Engineer: An aspartate on a strand of the porin MspA, from Mycolicibacterium smegmatis, meets two loops of this nanobody at once. Numbering is sequential along each chain.

Target: GLDNELSLVDGQDRTLTVQQWDTFLNGVFPLDRNRLTREWFHSGRAKYIVAGPGADEFEGTLELGYQIGFPWSLGVGINFSYTTPNILIDDGDITAPPFGLNSVITPNLFPGVSISADLGNGPGIQEVATFSVDVSGAEGGVAVSNAHGTVTGAAGGVLLRPFARLIASTGDSVTTYGEPWNMN

Starting nanobody: DVQLVESGGGLVQAGGSLRLSCAASGFSSGLSEMYWGRQAPGKGREWVSGIINRQGITAYASSVKGRFTISRDNAKNTLYLQMNNLKPEDTALYYCAKDRLRDPELYLYWGQGTQVTVSS

In silico complex, binder last:
């Protein structure tokens, strides 16, 4: 079902809505047994909907990623790692008969590609966008299956939440965040 | 109204370098989620490198990691691939690519490509 959404009316009187659906996010025991490593698996769906004047001509970017909160690093910085999952195209209408038909085309152009980013040394909140796609039209969506991520080098509690963001070509943006997961 | 144009290919000796350019237009996300691929004669398309997100995180195929560097110049709407220490097996038609979601379809765009030939 729908987990979270946020809407905004832009400067062209369009209502921009971004949603997260069917979120599954679960921490797992790290394979390297490093007590400073947090590891998770994530599945979920992100959707956008545009209503109002010129909605069918909407152009923008749909972005997925994680917001990560941490209190400390151990002097070498905090490293984020992410292995790209299968990305499925969701047709955006999951409530209509027949039963949320998805014209699911797997854009798995880069399966298993690992990315990493340094998140700095101090306490804070960082966002890492793990997937961005150019979008057009009044609605669209993507699904993520079995995405895998780790954070290494953090001392103390680590909070993680997935986000979805819609960025219009005009510059307006709206972001919705999932529930934080405590990975202590 | 979307366009990708590659340039900078040529003939180079093994161990040499080339810098490829990809001029991009018509995409609201700019140079994010852009990729270099290549196709050698008689072989399928191979992913080479990409900029994964708007923040500019990069990724590389294992066959080119350490030798190739992807970069972008957002002011010029141009994606680059710096190729160093070239080997004969790098000989291929190189193209840049970008996805665009127009529900319910994902469209993959790529240009005509630029030929890279590495002689021994």
């Amino acid at each position: 079902g729908l987990d979270n959404e946020l809407s905004l009316v832009d400067g062209q009187d369009r209502t921009l809505t971004v949603q997260q659906w069917d979120t599954f996010l679960n921490g797992v025991f790290p394979l390297d047994r490093n007590r400073l490593t947090r590891e998770w698996f994530h599945s979920g769906r992100a959707k956008y909907i545009v209503a109002g004047p010129g909605a069918d001509e909407f152009e923008g970017t749909l972005e997925l990623g994680y917001q990560i909160g941490f209190p400390w690093s151990l002097g070498v910085g905090i490293n984020f790692s992410y292995t790209t999952p299968n990305i499925l195209i969701d047709d955006g209408d999951i409530t209509a008969p027949p039963f949320g038909l998805n014209s699911v085309i797997t854009p798995n152009l880069f399966p298993g590609v690992s990315i990493s980013a340094d998140l700095g040394n101090g306490p804070g909140i960082q966002e890492v966008a793990t997937f961005s796609v150019d979008v057009s039209g009044a609605e669209g969506g993507v699904a993520v299956s079995n995405a895998h991520g780790t954070v290494t080098g953090a001392a103390g509690g680590v909070l993680l939440r997935p986000f979805a963001r819609l960025i219009a070509s005009t510059g307006d943006s709206v972001t919705t965040y999932g529930e934080p997961w405590n990975m202590n | 109204d979307v366009q990708l144009v590659e340039s900078g290919g040529g003939l180079v000796q093994a161990g040499g370098s080339l810098r490829l350019s990809c001029a991009a237009s018509g995409f609201s996300s700019g140079l994010s989620e852009m990729y270099w691929g290549r196709q050698a004669p008689g072989k399928g398309r191979e992913w080479v490198s990409g900029i994964i997100n708007r923040q500019g995180i990069t990724a590389y195929a294992s066959s080119v990691k350490g030798r190739f560097t992807i970069s972008r110049d957002n002011a010029k709407n141009t994606l680059y691939l710096q190729m160093n220490n070239l080997k004969p097996e790098d000989t291929a038609l190189y193209y840049c690519a970008k996805d665009r979601l127009r529900d319910p379809e994902l469209y993959l765009y790529w240009g005509q490509g630029t030929q890279v030939t590495v002689s021994s």

Analyst: That is target D134, between CDR1 and CDR3. All structures and binding outcomes here are computed predictions, not assay measurements.

Engineer: What does I57N/R100K do?

Analyst: In CDR2, I57 rests on target I115, while CDR3's R100 forms salt bridges with target E59 and D134. Computed binding goes down sharply. No reliable pose emerges, and neither mutation can be blamed alone.

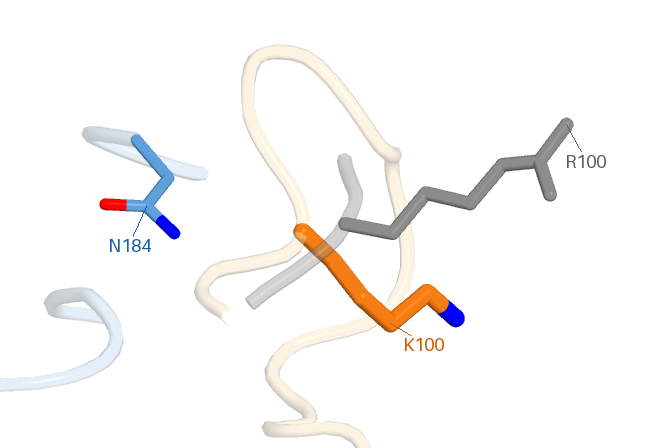
R100K near target N184, with the old binder laid onto the new pose, the old side chain gray, the new one orange and the target blue. These views use one predicted model apiece and draw its polar contacts as dashes; only those that persist from model to model count as bonds in the text.

Engineer: And S29T?

Analyst: S29 in CDR1 touches target T61 and hydrogen-bonds to D134 through both backbone and side chain. The variant is a far poorer predicted binder, with no settled placement. Threonine keeps the hydroxyl, so its added methyl may not fit.

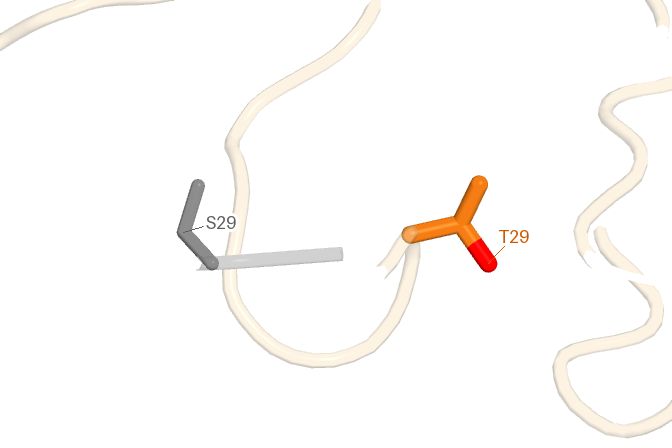
S29T with the old binder overlaid on the new pose and no target residue close enough to draw.

Engineer: What about S28T/L101I?

Analyst: S28 in CDR1 contacts target E59 and S169 and hydrogen-bonds to G60 and D134. L101 in CDR3 lies against target V135 and G141, pairing backbones with D134 and S136. Computed binding is about unchanged, so the start stays. In a shifted pose, T28 keeps only target E59, while I101 retains the pairing and meets target V133, V135 and V142. Losses and gains may cancel.

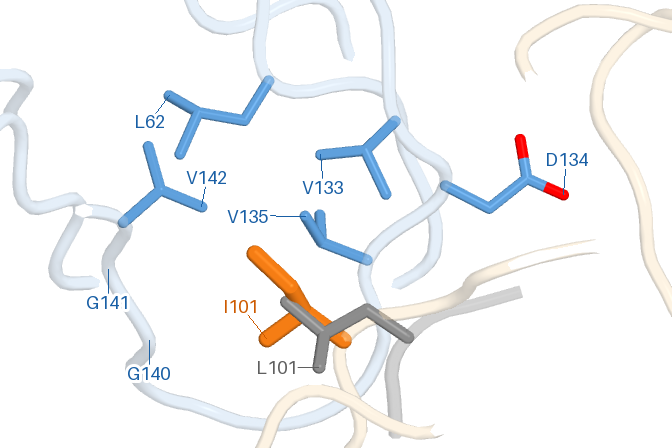
L101I among target V133, D134, V135 and V142.

Engineer: How does R54Y fare?

Analyst: R54 in CDR2 forms a salt bridge with target E63 and leans on I167, close to the like-charged R165. Computed binding goes down steeply, leaving no dependable pose. The salt bridge probably matters more than the repulsion.

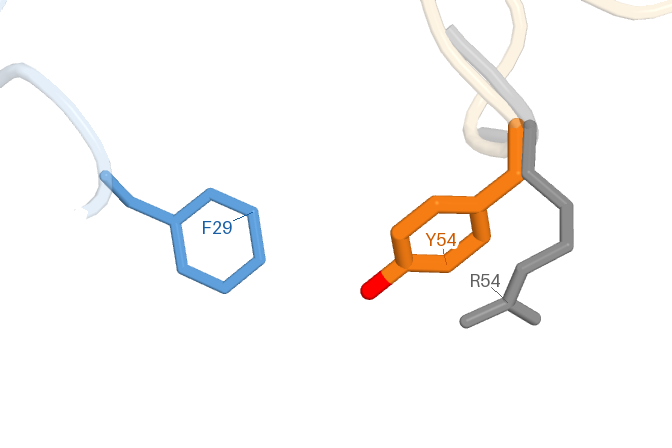
R54Y near target F29, with the old binder overlaid on the new pose.

Engineer: And S29F/N53G?

Analyst: S29 bonds to target D134, and CDR2's N53 to the backbone of target A129. This is a much poorer predicted binder, without a trustworthy pose. Crowding at position 29 would fit the S29T result, though the glycine could contribute.

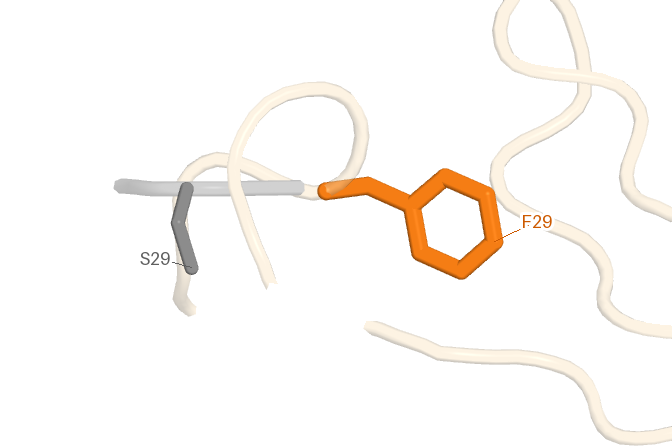
S29F with the old binder overlaid on the new pose and no target residue within drawing range.

Engineer: What happens with L101I/L108E?

Analyst: L101 sits against target V135 and G141, while L108, also in CDR3, only grazes target L109. Computed binding goes up, making this the best design so far. I101 keeps the backbone pairing and nestles against target I89 and V133, and E108 has no lasting contact. Isoleucine may suit that hydrophobic patch, but neither mutation is isolated.

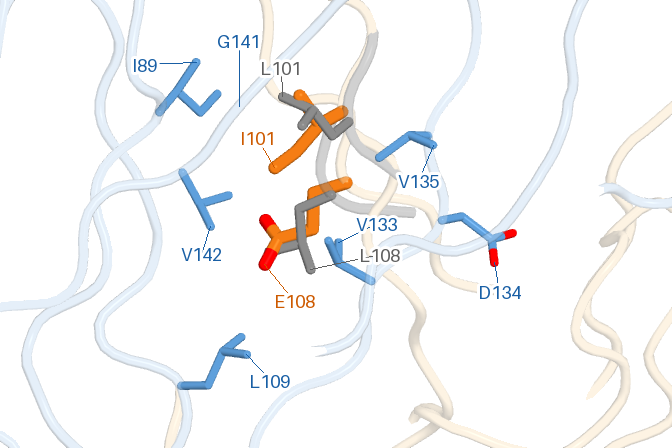
L101I/L108E with target I89, L109, V133 and D134.

Engineer: Building on that, R102K?

Analyst: R102 in CDR3 hydrogen-bonds to target S136. Predicted binding holds level, and arginine stays. Lysine only brushes S136, and contacts elsewhere come and go, so that bond seems dispensable.

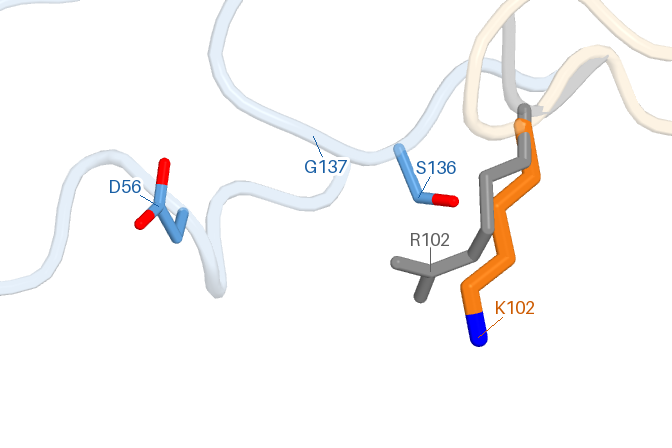
R102K beside target D56, S136 and G137.

Engineer: What about S28T alone?

Analyst: S28 now only skims target E59, G60, D134 and S169. Computed binding probably goes down, so serine stays. T28 settles against target S169, while CDR3 loses side contacts from R102 to target S136 and from D103 to target G140. With bonds also gained elsewhere, the cause is unclear.

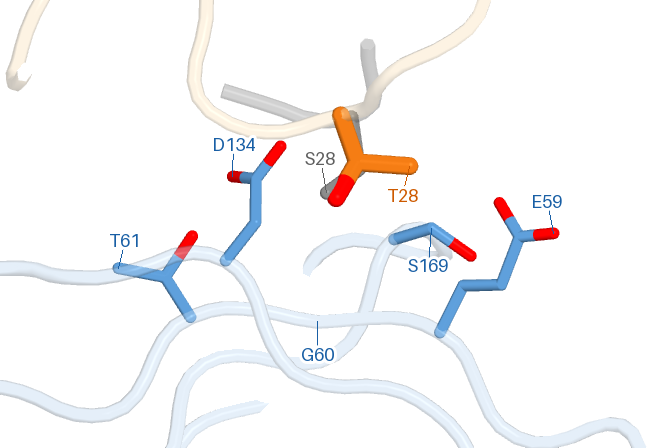
S28T with target E59, G60, D134 and S169.

Engineer: And S28E/I52Y/R100K?

Analyst: S28 has those light contacts, CDR2's I52 lies against target F110 and I115, and R100 bridges to target D134. The result is a far poorer predicted binder that cannot be placed reliably. Glutamate might repel the nearby acids, or tyrosine might be too bulky, but the effects are inseparable.

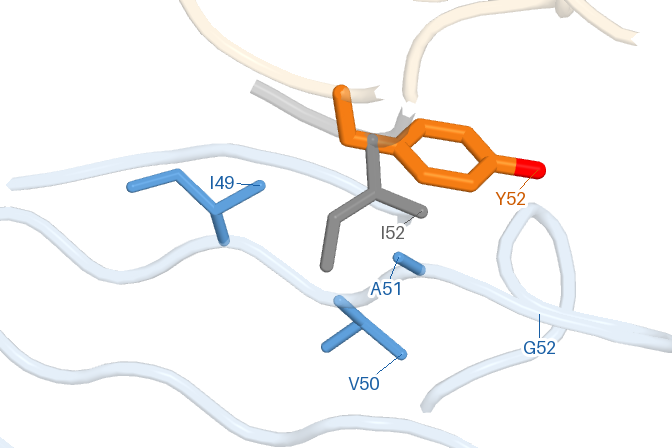
I52Y near target I49, V50, A51 and G52, with the old binder overlaid on the new pose.

Engineer: What does R100N do?

Analyst: It replaces the arginine that lies against target D134 and pairs with its charge. Computed binding goes down heavily, with no clear pose. Losing a long, positive side chain beside an acid is a plausible cause in this background.

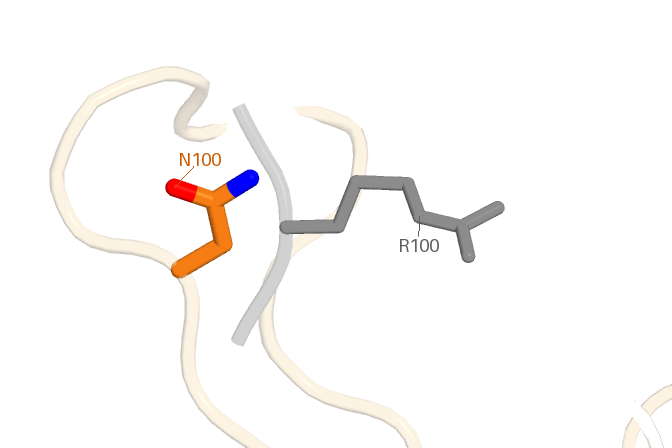
R100N with the old binder overlaid on the new pose and no target residue near enough to show.

Engineer: How about E33T/R100A/D103N?

Analyst: E33 in CDR1 touches target S132, R100 pairs with target D134, and D103 in CDR3 touches target G140. Computed binding goes up greatly, and this becomes the best design so far. T33 and A100 still touch the same partners, without the salt bridge, and N103 adds target D91. Removing two negative charges near an acidic surface may outweigh losing the arginine.

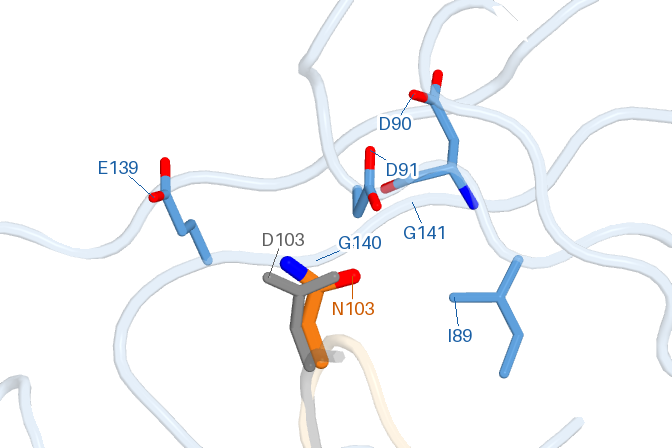
D103N among target D90, D91, E139 and G140.

Engineer: From there, N53G by itself?

Analyst: N53 rests on target A129 and bonds to its backbone. Computed binding hardly moves, and asparagine stays. Glycine just grazes target E63 and S132, while new CDR1 bonds to target E59 and G60 may compensate. That points toward S29F as the trouble in the earlier pair, although the background differs.

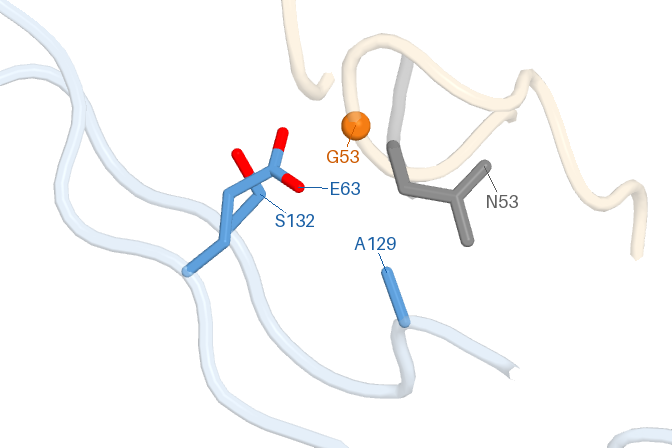
N53G with target E63, A129 and S132.

Engineer: And A100R?

Analyst: A100 touches only target D134. Restoring arginine gives a better predicted binder, which is carried forward. R100 lies along target D134 and V135 with no salt bridge modelled, so added contact or general charge attraction may explain it. The triple mutant's gain therefore appears to come from E33T/D103N.

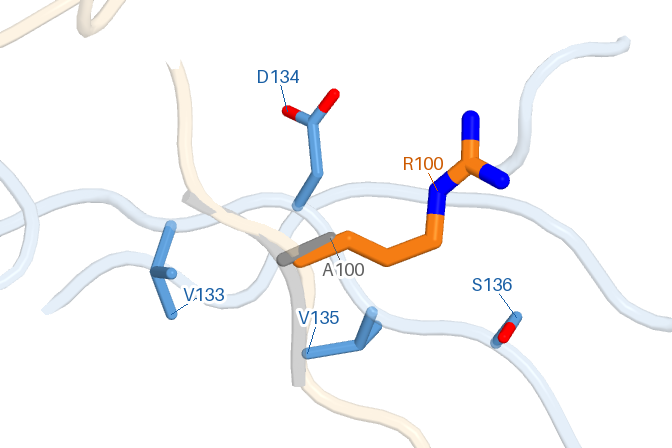
A100R beside target V133, D134, V135 and S136.

Engineer: What about I52F/R100K/R102K?

Analyst: I52 contacts target L109, I115 and T130, R100 covers target D134 and V135, and R102 bonds to the backbone of target D56. Computed binding goes down a long way. Of those three partners, F52 keeps only I115, though its backbone bonds to target S132. K100 bridges to target E59 and touches D134 and S136, which K102 scarcely reaches. Poorer hydrophobic fit is one possible cause, but no mutation is isolated.

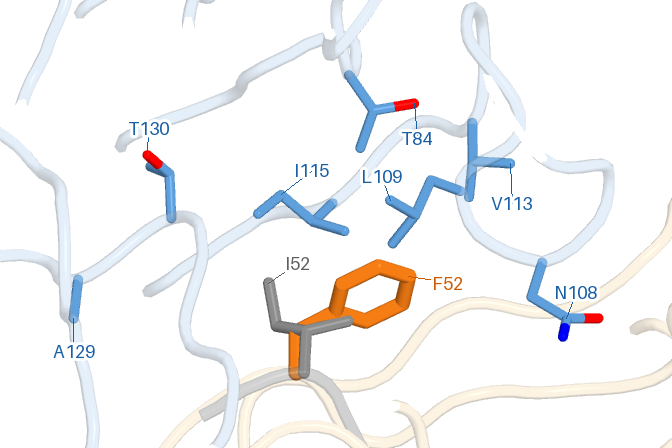
I52F among target L109, V113, I115 and T130.

Engineer: Which design is best overall?

Analyst: The one carrying E33T/L101I/D103N/L108E, a far better predicted binder than the start: DVQLVESGGGLVQAGGSLRLSCAASGFSSGLSTMYWGRQAPGKGREWVSGIINRQGITAYASSVKGRFTISRDNAKNTLYLQMNNLKPEDTALYYCAKDRIRNPELYEYWGQGTQVTVSS

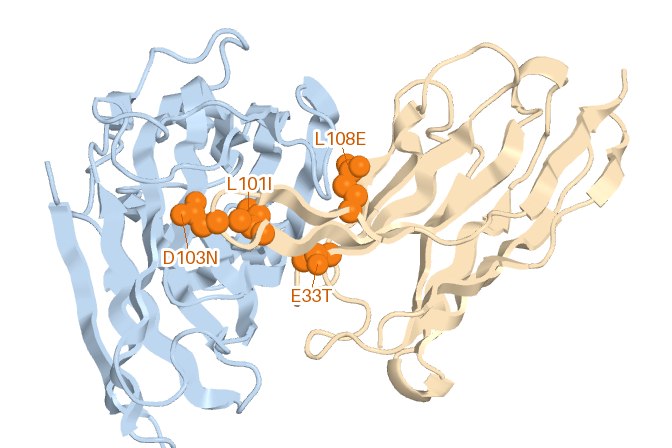
The whole final complex, with the target pale blue, the binder pale orange and side chains that differ from the start as orange spheres.

Engineer: So what does this target want from a binder?

Analyst: The predictions favor surrounding target D134 with a small serine at binder position 29, a salt bridge from K98, arginine at 100 and backbone pairing from a hydrophobic residue at 101. They also favor binder R54 opposite target E63, with binder W47, I52 and I57 covering the hydrophobic patch of target L109, F110, V113 and I115.

Neutral polar residues at binder positions 33 and 103 are preferred, as a pair, over acids, while 53 tolerates glycine and 102 lysine. The predictions argue against enlarging S29, tyrosine at 54, asparagine at 100 and probably threonine at 28. Aromatics at 52 and lysine at 100 are suspect too, though they appear only alongside other mutations.